# Fitting a minibinder to a HicA toxin

How does a small helical protein grip a surface where acids, arginines and greasy side chains sit close together? Burying a hydrophobic patch is usually favorable, but polar groups covered along with it lose their water and need new partners. This site on a bacterial HicA family toxin, from a type II toxin-antitoxin system, poses that problem across strands, loops and a helix.

Target sequence: MPKIVPVHWTVLEKIFVRDGWQFDRQEGSHRSYVKPGTPRPVVIPAYAAVPVSIIRNVMRTANMDRKRYFALLSEV

Starting minibinder, 81 residues: QPSPEELALAREINAFLGMPEEDPAELMETLRKSGGKDFQYYYWAKYLAERGESKKERERAKELLERMEALIEKYKAEKAQ

Every effect reported here rests on how a structure prediction rates the interface, so structures and outcomes alike are computed, not measured. Each candidate adds mutations to the best binder so far, called the parent sequence.

## 1. K56A

Q: Binder Lys56, in helix 4, has no steady contact with the target. What does trimming it to alanine do?

A: The candidate ties with the parent sequence in silico and is not kept. Ala56 makes no steady contact either.

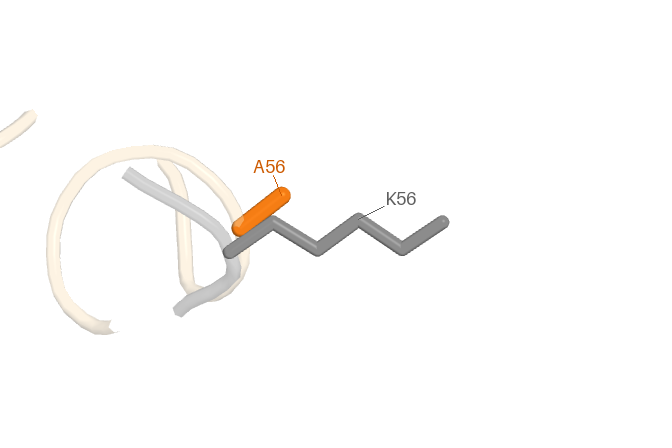
K56A, with the old side chain gray and the new one orange; target residues, blue in close-ups, are too distant to appear here. Throughout, dashed lines are the polar contacts of just the one model drawn; a bond that most other predictions lack is treated as absent in the text.

## 2. E57D

Q: Neighboring binder Glu57 also lacks a steady partner. Does a shorter acid matter?

A: Performance is essentially unchanged, so glutamate stays. Asp57 keeps the charge and likewise finds no partner.

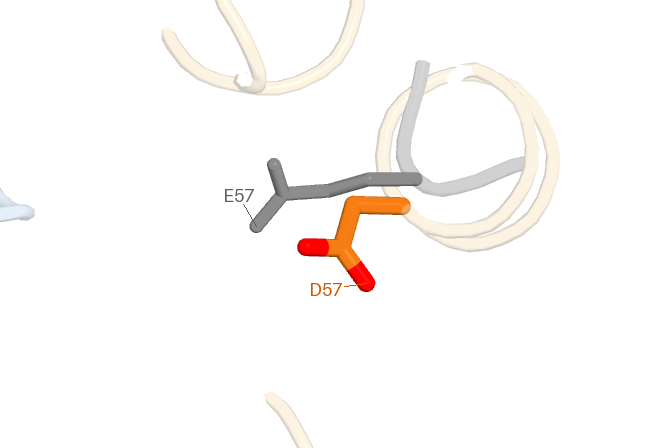
E57D, with no target residue near enough to draw.

## 3. D38L+Y43I

Q: Binder loop residue Asp38 hydrogen-bonds to target His30 and Tyr47. Binder Tyr43, in helix 3, also bonds to His30 and rests against target Val43. What if they become leucine and isoleucine?

A: The pair underperforms badly in silico, with no reliable binding pose. Neither new side chain can hydrogen-bond, a plausible cause, though their effects cannot be separated.

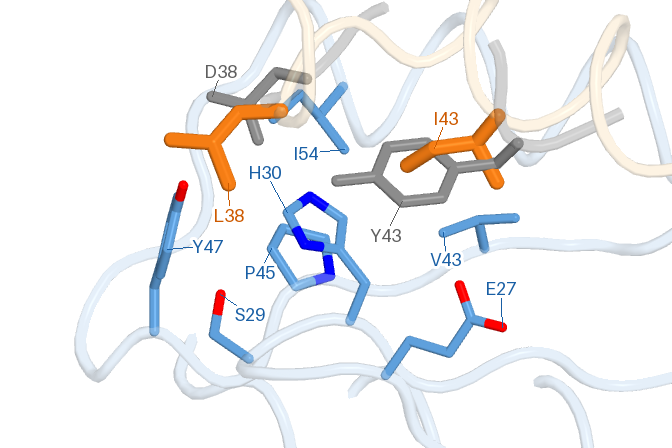
D38L+Y43I, with target residues including His30, Val43, Tyr47 and Ile54.

## 4. K37T

Q: Binder loop residue Lys37 lies against target Tyr47. How does threonine compare?

A: It underperforms in silico, and the binder's placement becomes uncertain. Threonine may offer the aromatic ring too little hydrocarbon surface.

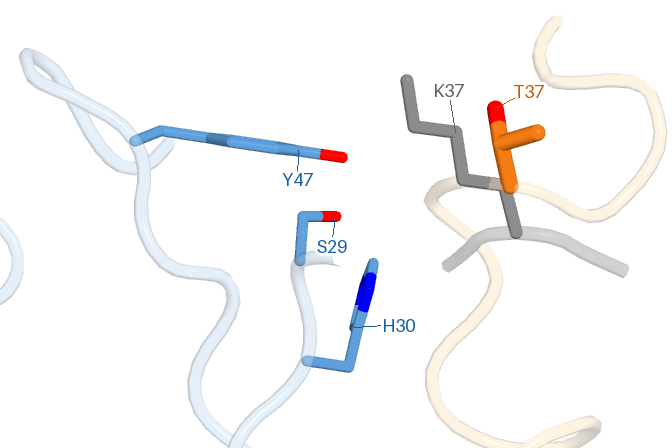
K37T beside target Ser29, His30 and Tyr47.

## 5. E50K

Q: In helix 3, binder Glu50 forms a salt bridge with target Arg25. What does lysine do here?

A: The candidate underperforms in silico and yields no dependable pose. The charge reversal probably turns attraction to the arginine into repulsion.

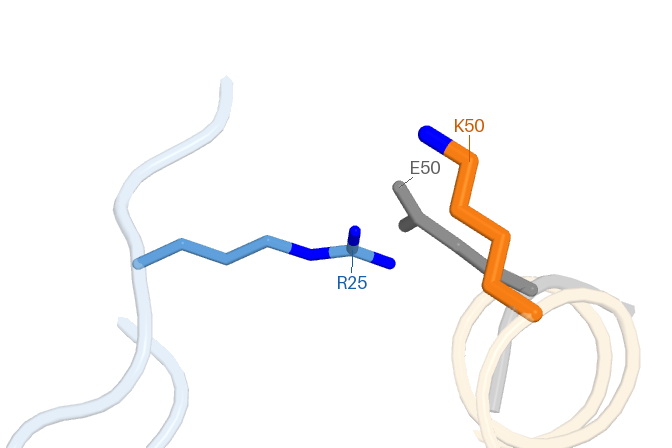
E50K beside target Arg25.

## 6. K37I

Q: What if binder Lys37, resting on target Tyr47, becomes isoleucine?

A: The result is level with the parent sequence, which stays. Ile37 only grazes that tyrosine. Its larger nonpolar surface may explain why it is tolerated where threonine is not, and the positive charge appears dispensable.

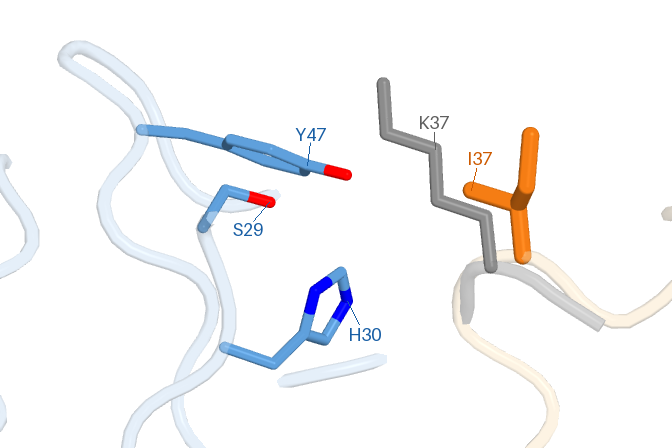
K37I near target Ser29, His30 and Tyr47.

## 7. R51Y

Q: Binder Arg51, in helix 3, pairs with target Asp24 but sits near the like charge of target Arg25. How does neutral tyrosine fare?

A: Tyrosine underperforms in silico, leaving the complex poorly defined. The salt bridge may be worth more than any relief from repulsion.

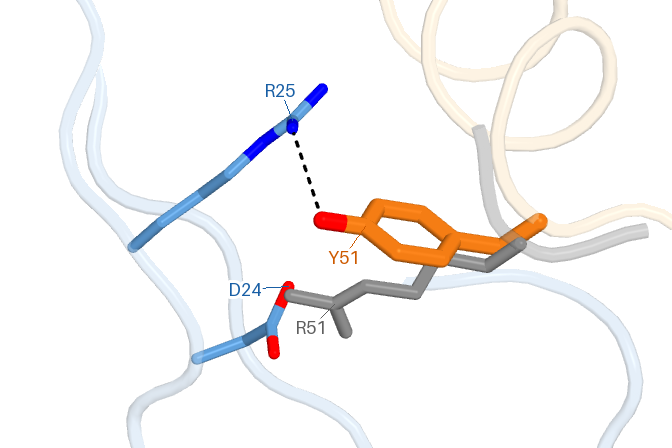
R51Y beside target Asp24 and Arg25.

## 8. D38R

Q: Binder Asp38 bonds to target His30 and Tyr47 and touches target Ile54. What happens with arginine?

A: This candidate underperforms by a wide margin in silico, and no trustworthy pose emerges. A long cation probably fits poorly where a compact acid accepts hydrogen bonds.

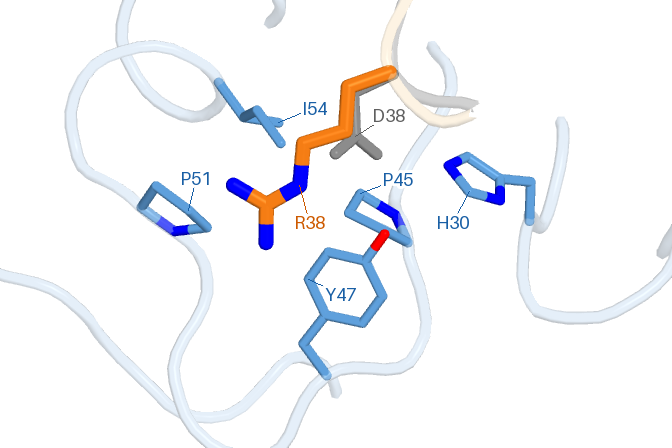
D38R laid onto the parent sequence's pose, near target His30, Tyr47 and Ile54.

## 9. D38E+E50K

Q: What if binder Asp38, partner to target His30 and Tyr47, lengthens to glutamate while binder Glu50, partner to target Arg25, becomes lysine?

A: Together they underperform severely in silico, without a settled pose. The drop exceeds that of E50K alone, suggesting that length matters at position 38 even when charge is preserved.

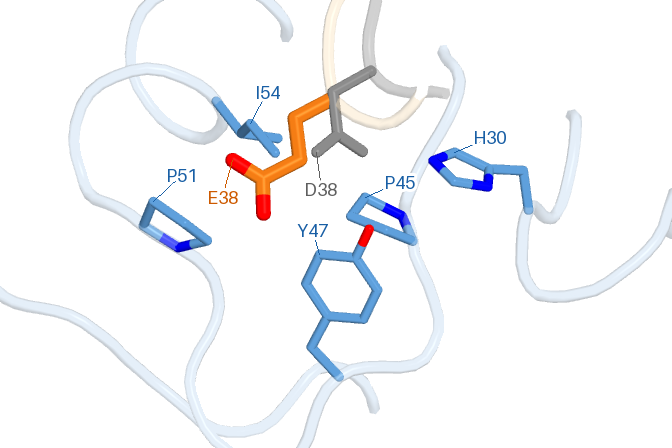
D38E near target His30, Tyr47 and Ile54.

## 10. M19F+E22N

Q: In the loop after helix 1, binder Met19 leans on target Arg60, which binder Glu22 only brushes. What do phenylalanine and asparagine bring?

A: The candidate outperforms in silico and becomes the parent sequence. Phe19 lies against target Asn57 and Arg60, while Asn22 hydrogen-bonds to Asn57. Elsewhere, binder Gln40 gains a bond to the backbone of target Val43, and binder Asp38 trades its bonds to target His30 and Tyr47 for one to Ser29. Fuller engagement of the target helix may explain the gain, which belongs to the pair.

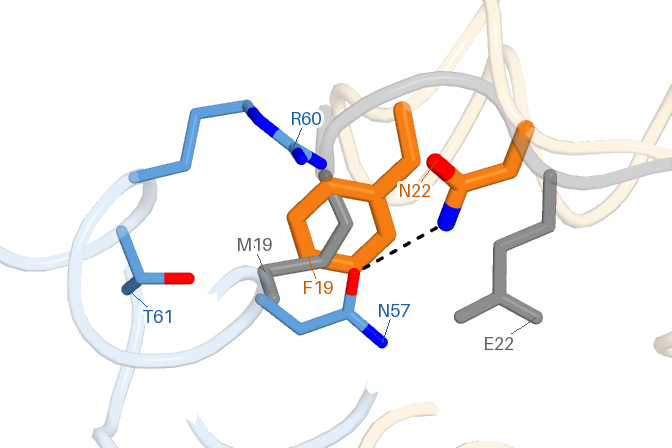
M19F+E22N, with the old binder laid onto the new pose, near target Asn57, Arg60 and Thr61.

## 11. N22T

Q: Binder Asn22 now hydrogen-bonds to target Asn57. How does threonine, also small and polar, compare?

A: It underperforms in silico. Thr22 makes no lasting contact, and binder Phe19 also loses touch with Asn57. Asparagine's longer reach seems useful here.

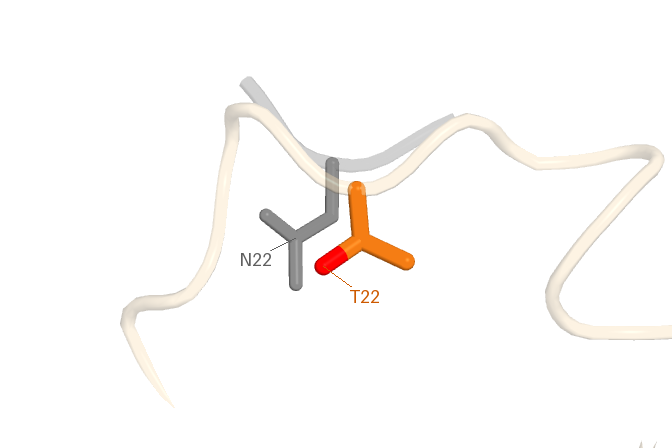
N22T, with the old binder laid onto the new pose and no target residue close enough to show.

## 12. F39Y

Q: Binder loop residue Phe39 just skims target His30. What does adding a hydroxyl do?

A: The candidate underperforms sharply in silico and cannot be placed with confidence. So faint a contact does not explain this; the hydroxyl might disturb the binder's own packing.

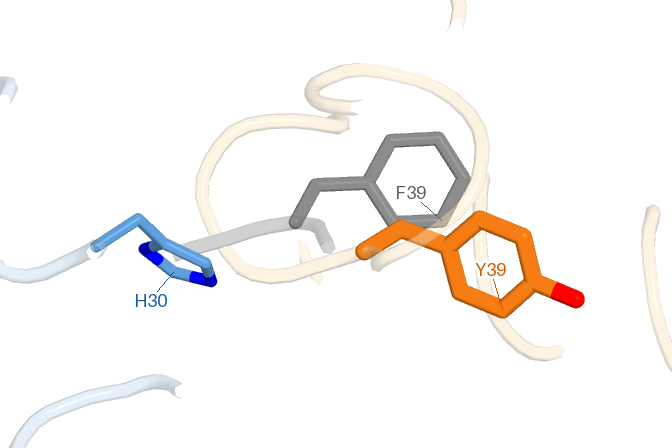
F39Y beside target His30.

## 13. Y47W

Q: The binder's own Tyr47, in helix 3, covers target Ser32, Val34 and Pro41. What happens with tryptophan?

A: It outperforms by a wide margin in silico and is carried forward. Trp47 still covers Val34 and Pro41 and adds a hydrogen bond to target Asp24. Binder Trp44 now touches target Val42, and binder Asp38 regains its bond to target Tyr47. The indole probably suits this spot by offering a broad nonpolar face and an NH for the nearby acid.

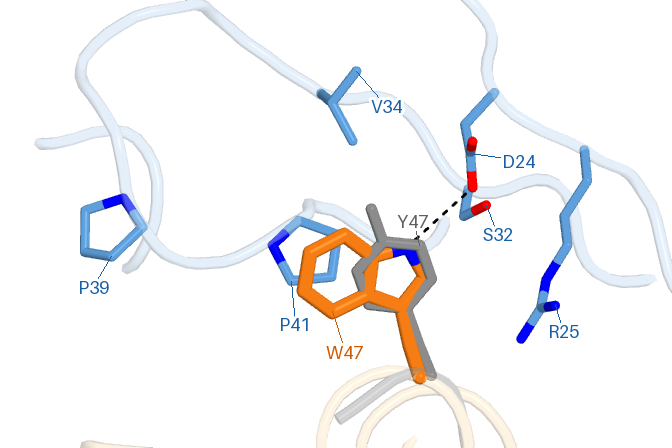
Y47W among target residues including Asp24, Ser32, Val34 and Pro41.

## 14. P2I

Q: Binder Pro2, near the N-terminus, has no regular target contact. Does isoleucine change anything?

A: The mutation underperforms in silico. Ile2 also stays off the target, while binder Tyr41 stops packing against target Asn57. The contacts offer no clear link between these positions.

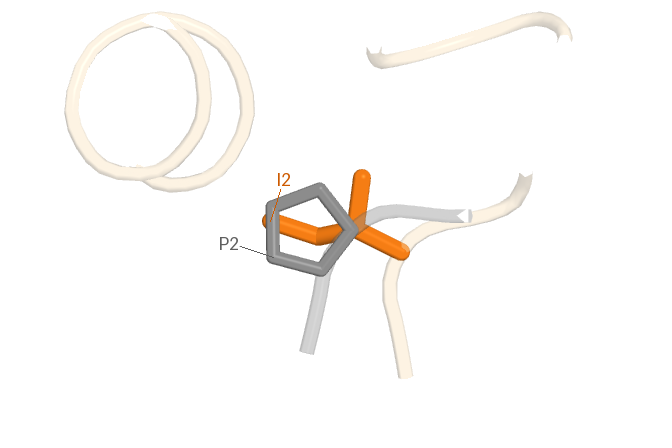
P2I, with no target residue within drawing range.

## 15. P20D+E57D

Q: Binder loop residue Pro20 has no steady partner, while binder Glu57 by now forms a salt bridge with target Arg40. What if both become aspartate?

A: In silico, the combination underperforms. Asp57 keeps its bridge and Asp20 gains one to target Arg60, but hydrogen bonds from binder Asn22 to Arg60 and from binder Gln40's backbone to target His30 disappear. These losses may outweigh the new charge pair, though neither mutation is tested alone in this parent sequence.

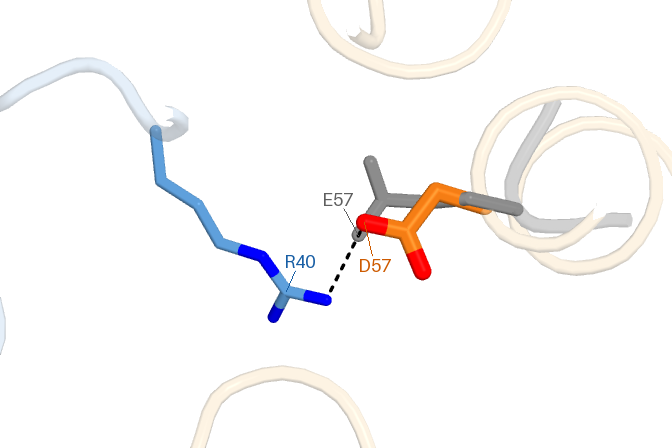
E57D beside target Arg40.

## 16. F16Y

Q: Binder Phe16, in helix 1, hydrogen-bonds through its backbone to target Arg40. How does tyrosine fare?

A: It underperforms heavily in silico. The backbone bond survives, but binder Asn22 and Gln40 lose their bonds to target Asn57, and Gln40 also releases target His30. The effect looks indirect, perhaps a packing shift to accommodate the hydroxyl.

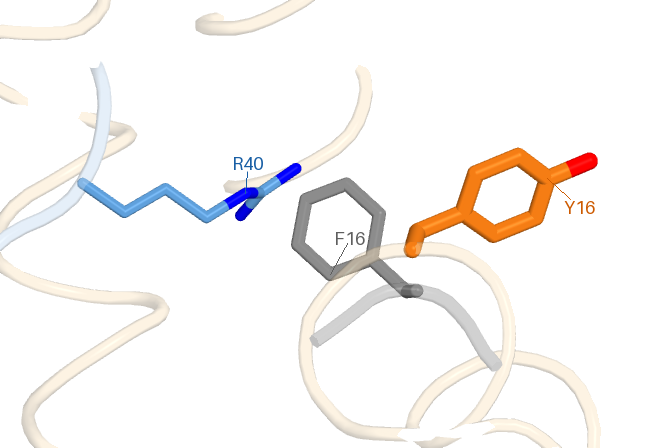
F16Y beside target Arg40.

## 17. E26F+E50D

Q: Binder Glu26, in helix 2, scarcely meets target Ser53, and binder Glu50 pairs with target Arg25. What follows from phenylalanine and aspartate, respectively?

A: This candidate greatly underperforms in silico. Phe26 finds no steady partner, while Asp50 keeps the bridge but sits near target Glu27. Hydrogen bonds to target Ser29, His30 and Asn57 are lost elsewhere. Repulsion between the acids may contribute, but either mutation could be responsible.

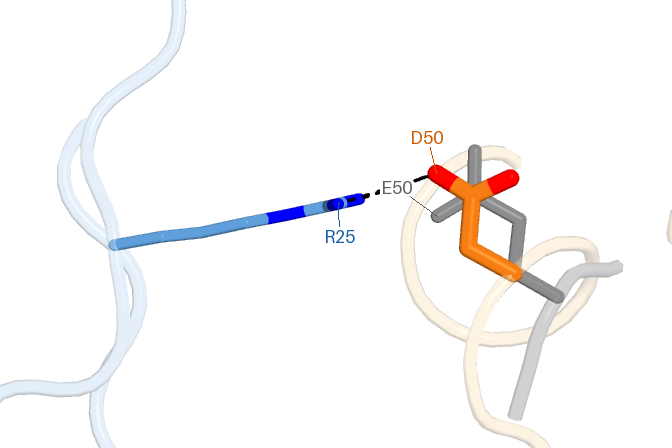
E50D beside target Arg25.

## 18. E21L

Q: Binder loop residue Glu21 rests against target Arg60. What does leucine do in its place?

A: Leucine underperforms in silico. It makes no stable contact, binder Phe19 leaves Arg60, and binder Asn22 loses its bonds to target Asn57 and Arg60. The acid may help hold this loop against the target helix.

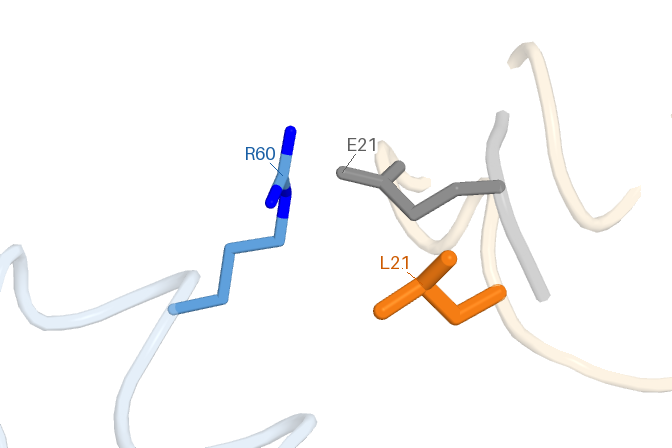
E21L near target Arg60.

## 19. Y41H

Q: Binder Tyr41, in helix 3, both touches and hydrogen-bonds to target Asn57. How does histidine compare?

A: It outperforms in silico and is kept. His41 only brushes Asn57, while binder Asp38 leaves target Tyr47 and bonds to target His30 and the backbone of Ser29. The smaller ring may let the neighboring loop settle differently, though its own contacts do not explain the gain.

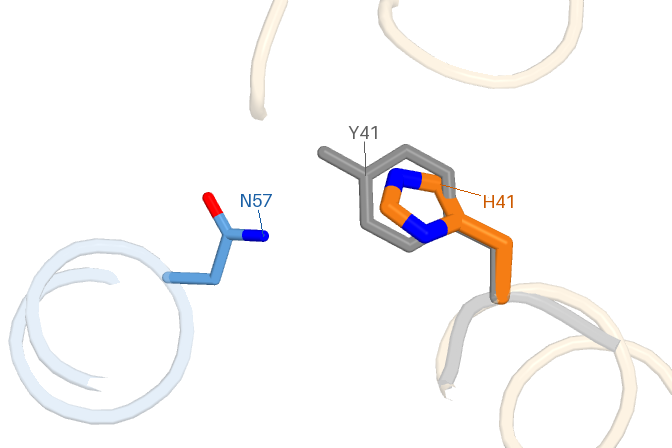
Y41H beside target Asn57.

## What this target wants

The best design is candidate 19, carrying M19F+E22N+Y41H+Y47W. It far outperforms the start in silico and has a confidently predicted interface.

Final sequence: QPSPEELALAREINAFLGFPENDPAELMETLRKSGGKDFQHYYWAKWLAERGESKKERERAKELLERMEALIEKYKAEKAQ

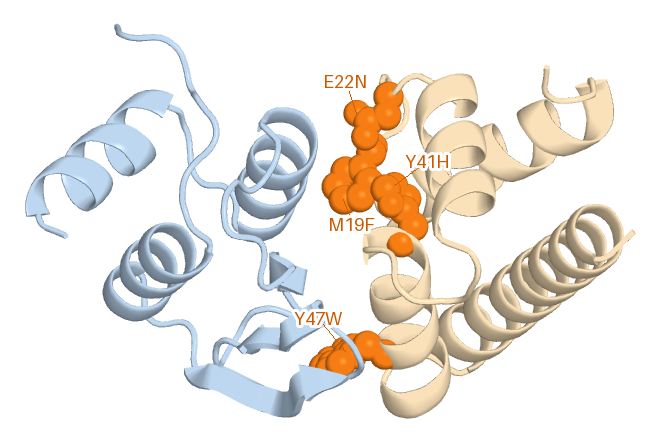
The final complex, with the target pale blue, the binder pale orange and side chains that differ from the start as orange spheres.

The predictions favor an aromatic center on binder helix 3. Trp44 bonds to the backbone of target Pro41 and nestles among target Val42, Val43, Asn57, Val58 and Thr61. Binder Trp47 covers target Val34 and Pro41 while reaching Asp24. Around them sit complementary charges: binder Lys46, Glu50, Arg51 and Glu57 pair with target Glu27, Arg25, Asp24 and Arg40, respectively.

The modelled interface also rewards well-sized polar groups: a short acid at binder position 38 for target Ser29 and His30, and an amide at 22 for target Asn57. Binder Gln40 links target His30, Val43 and Asn57, while binder Phe19 and Glu21 meet target Arg60 with a ring and an acid. At binder position 41, histidine is preferred to tyrosine.

The predictions argue against breaking the charge pairs at binder positions 21, 50 and 51, enlarging Asp38, placing threonine at 22 or 37, or adding hydroxyls to Phe16 and Phe39. Even binder Pro2, with no steady target contact, cannot be assumed free to change.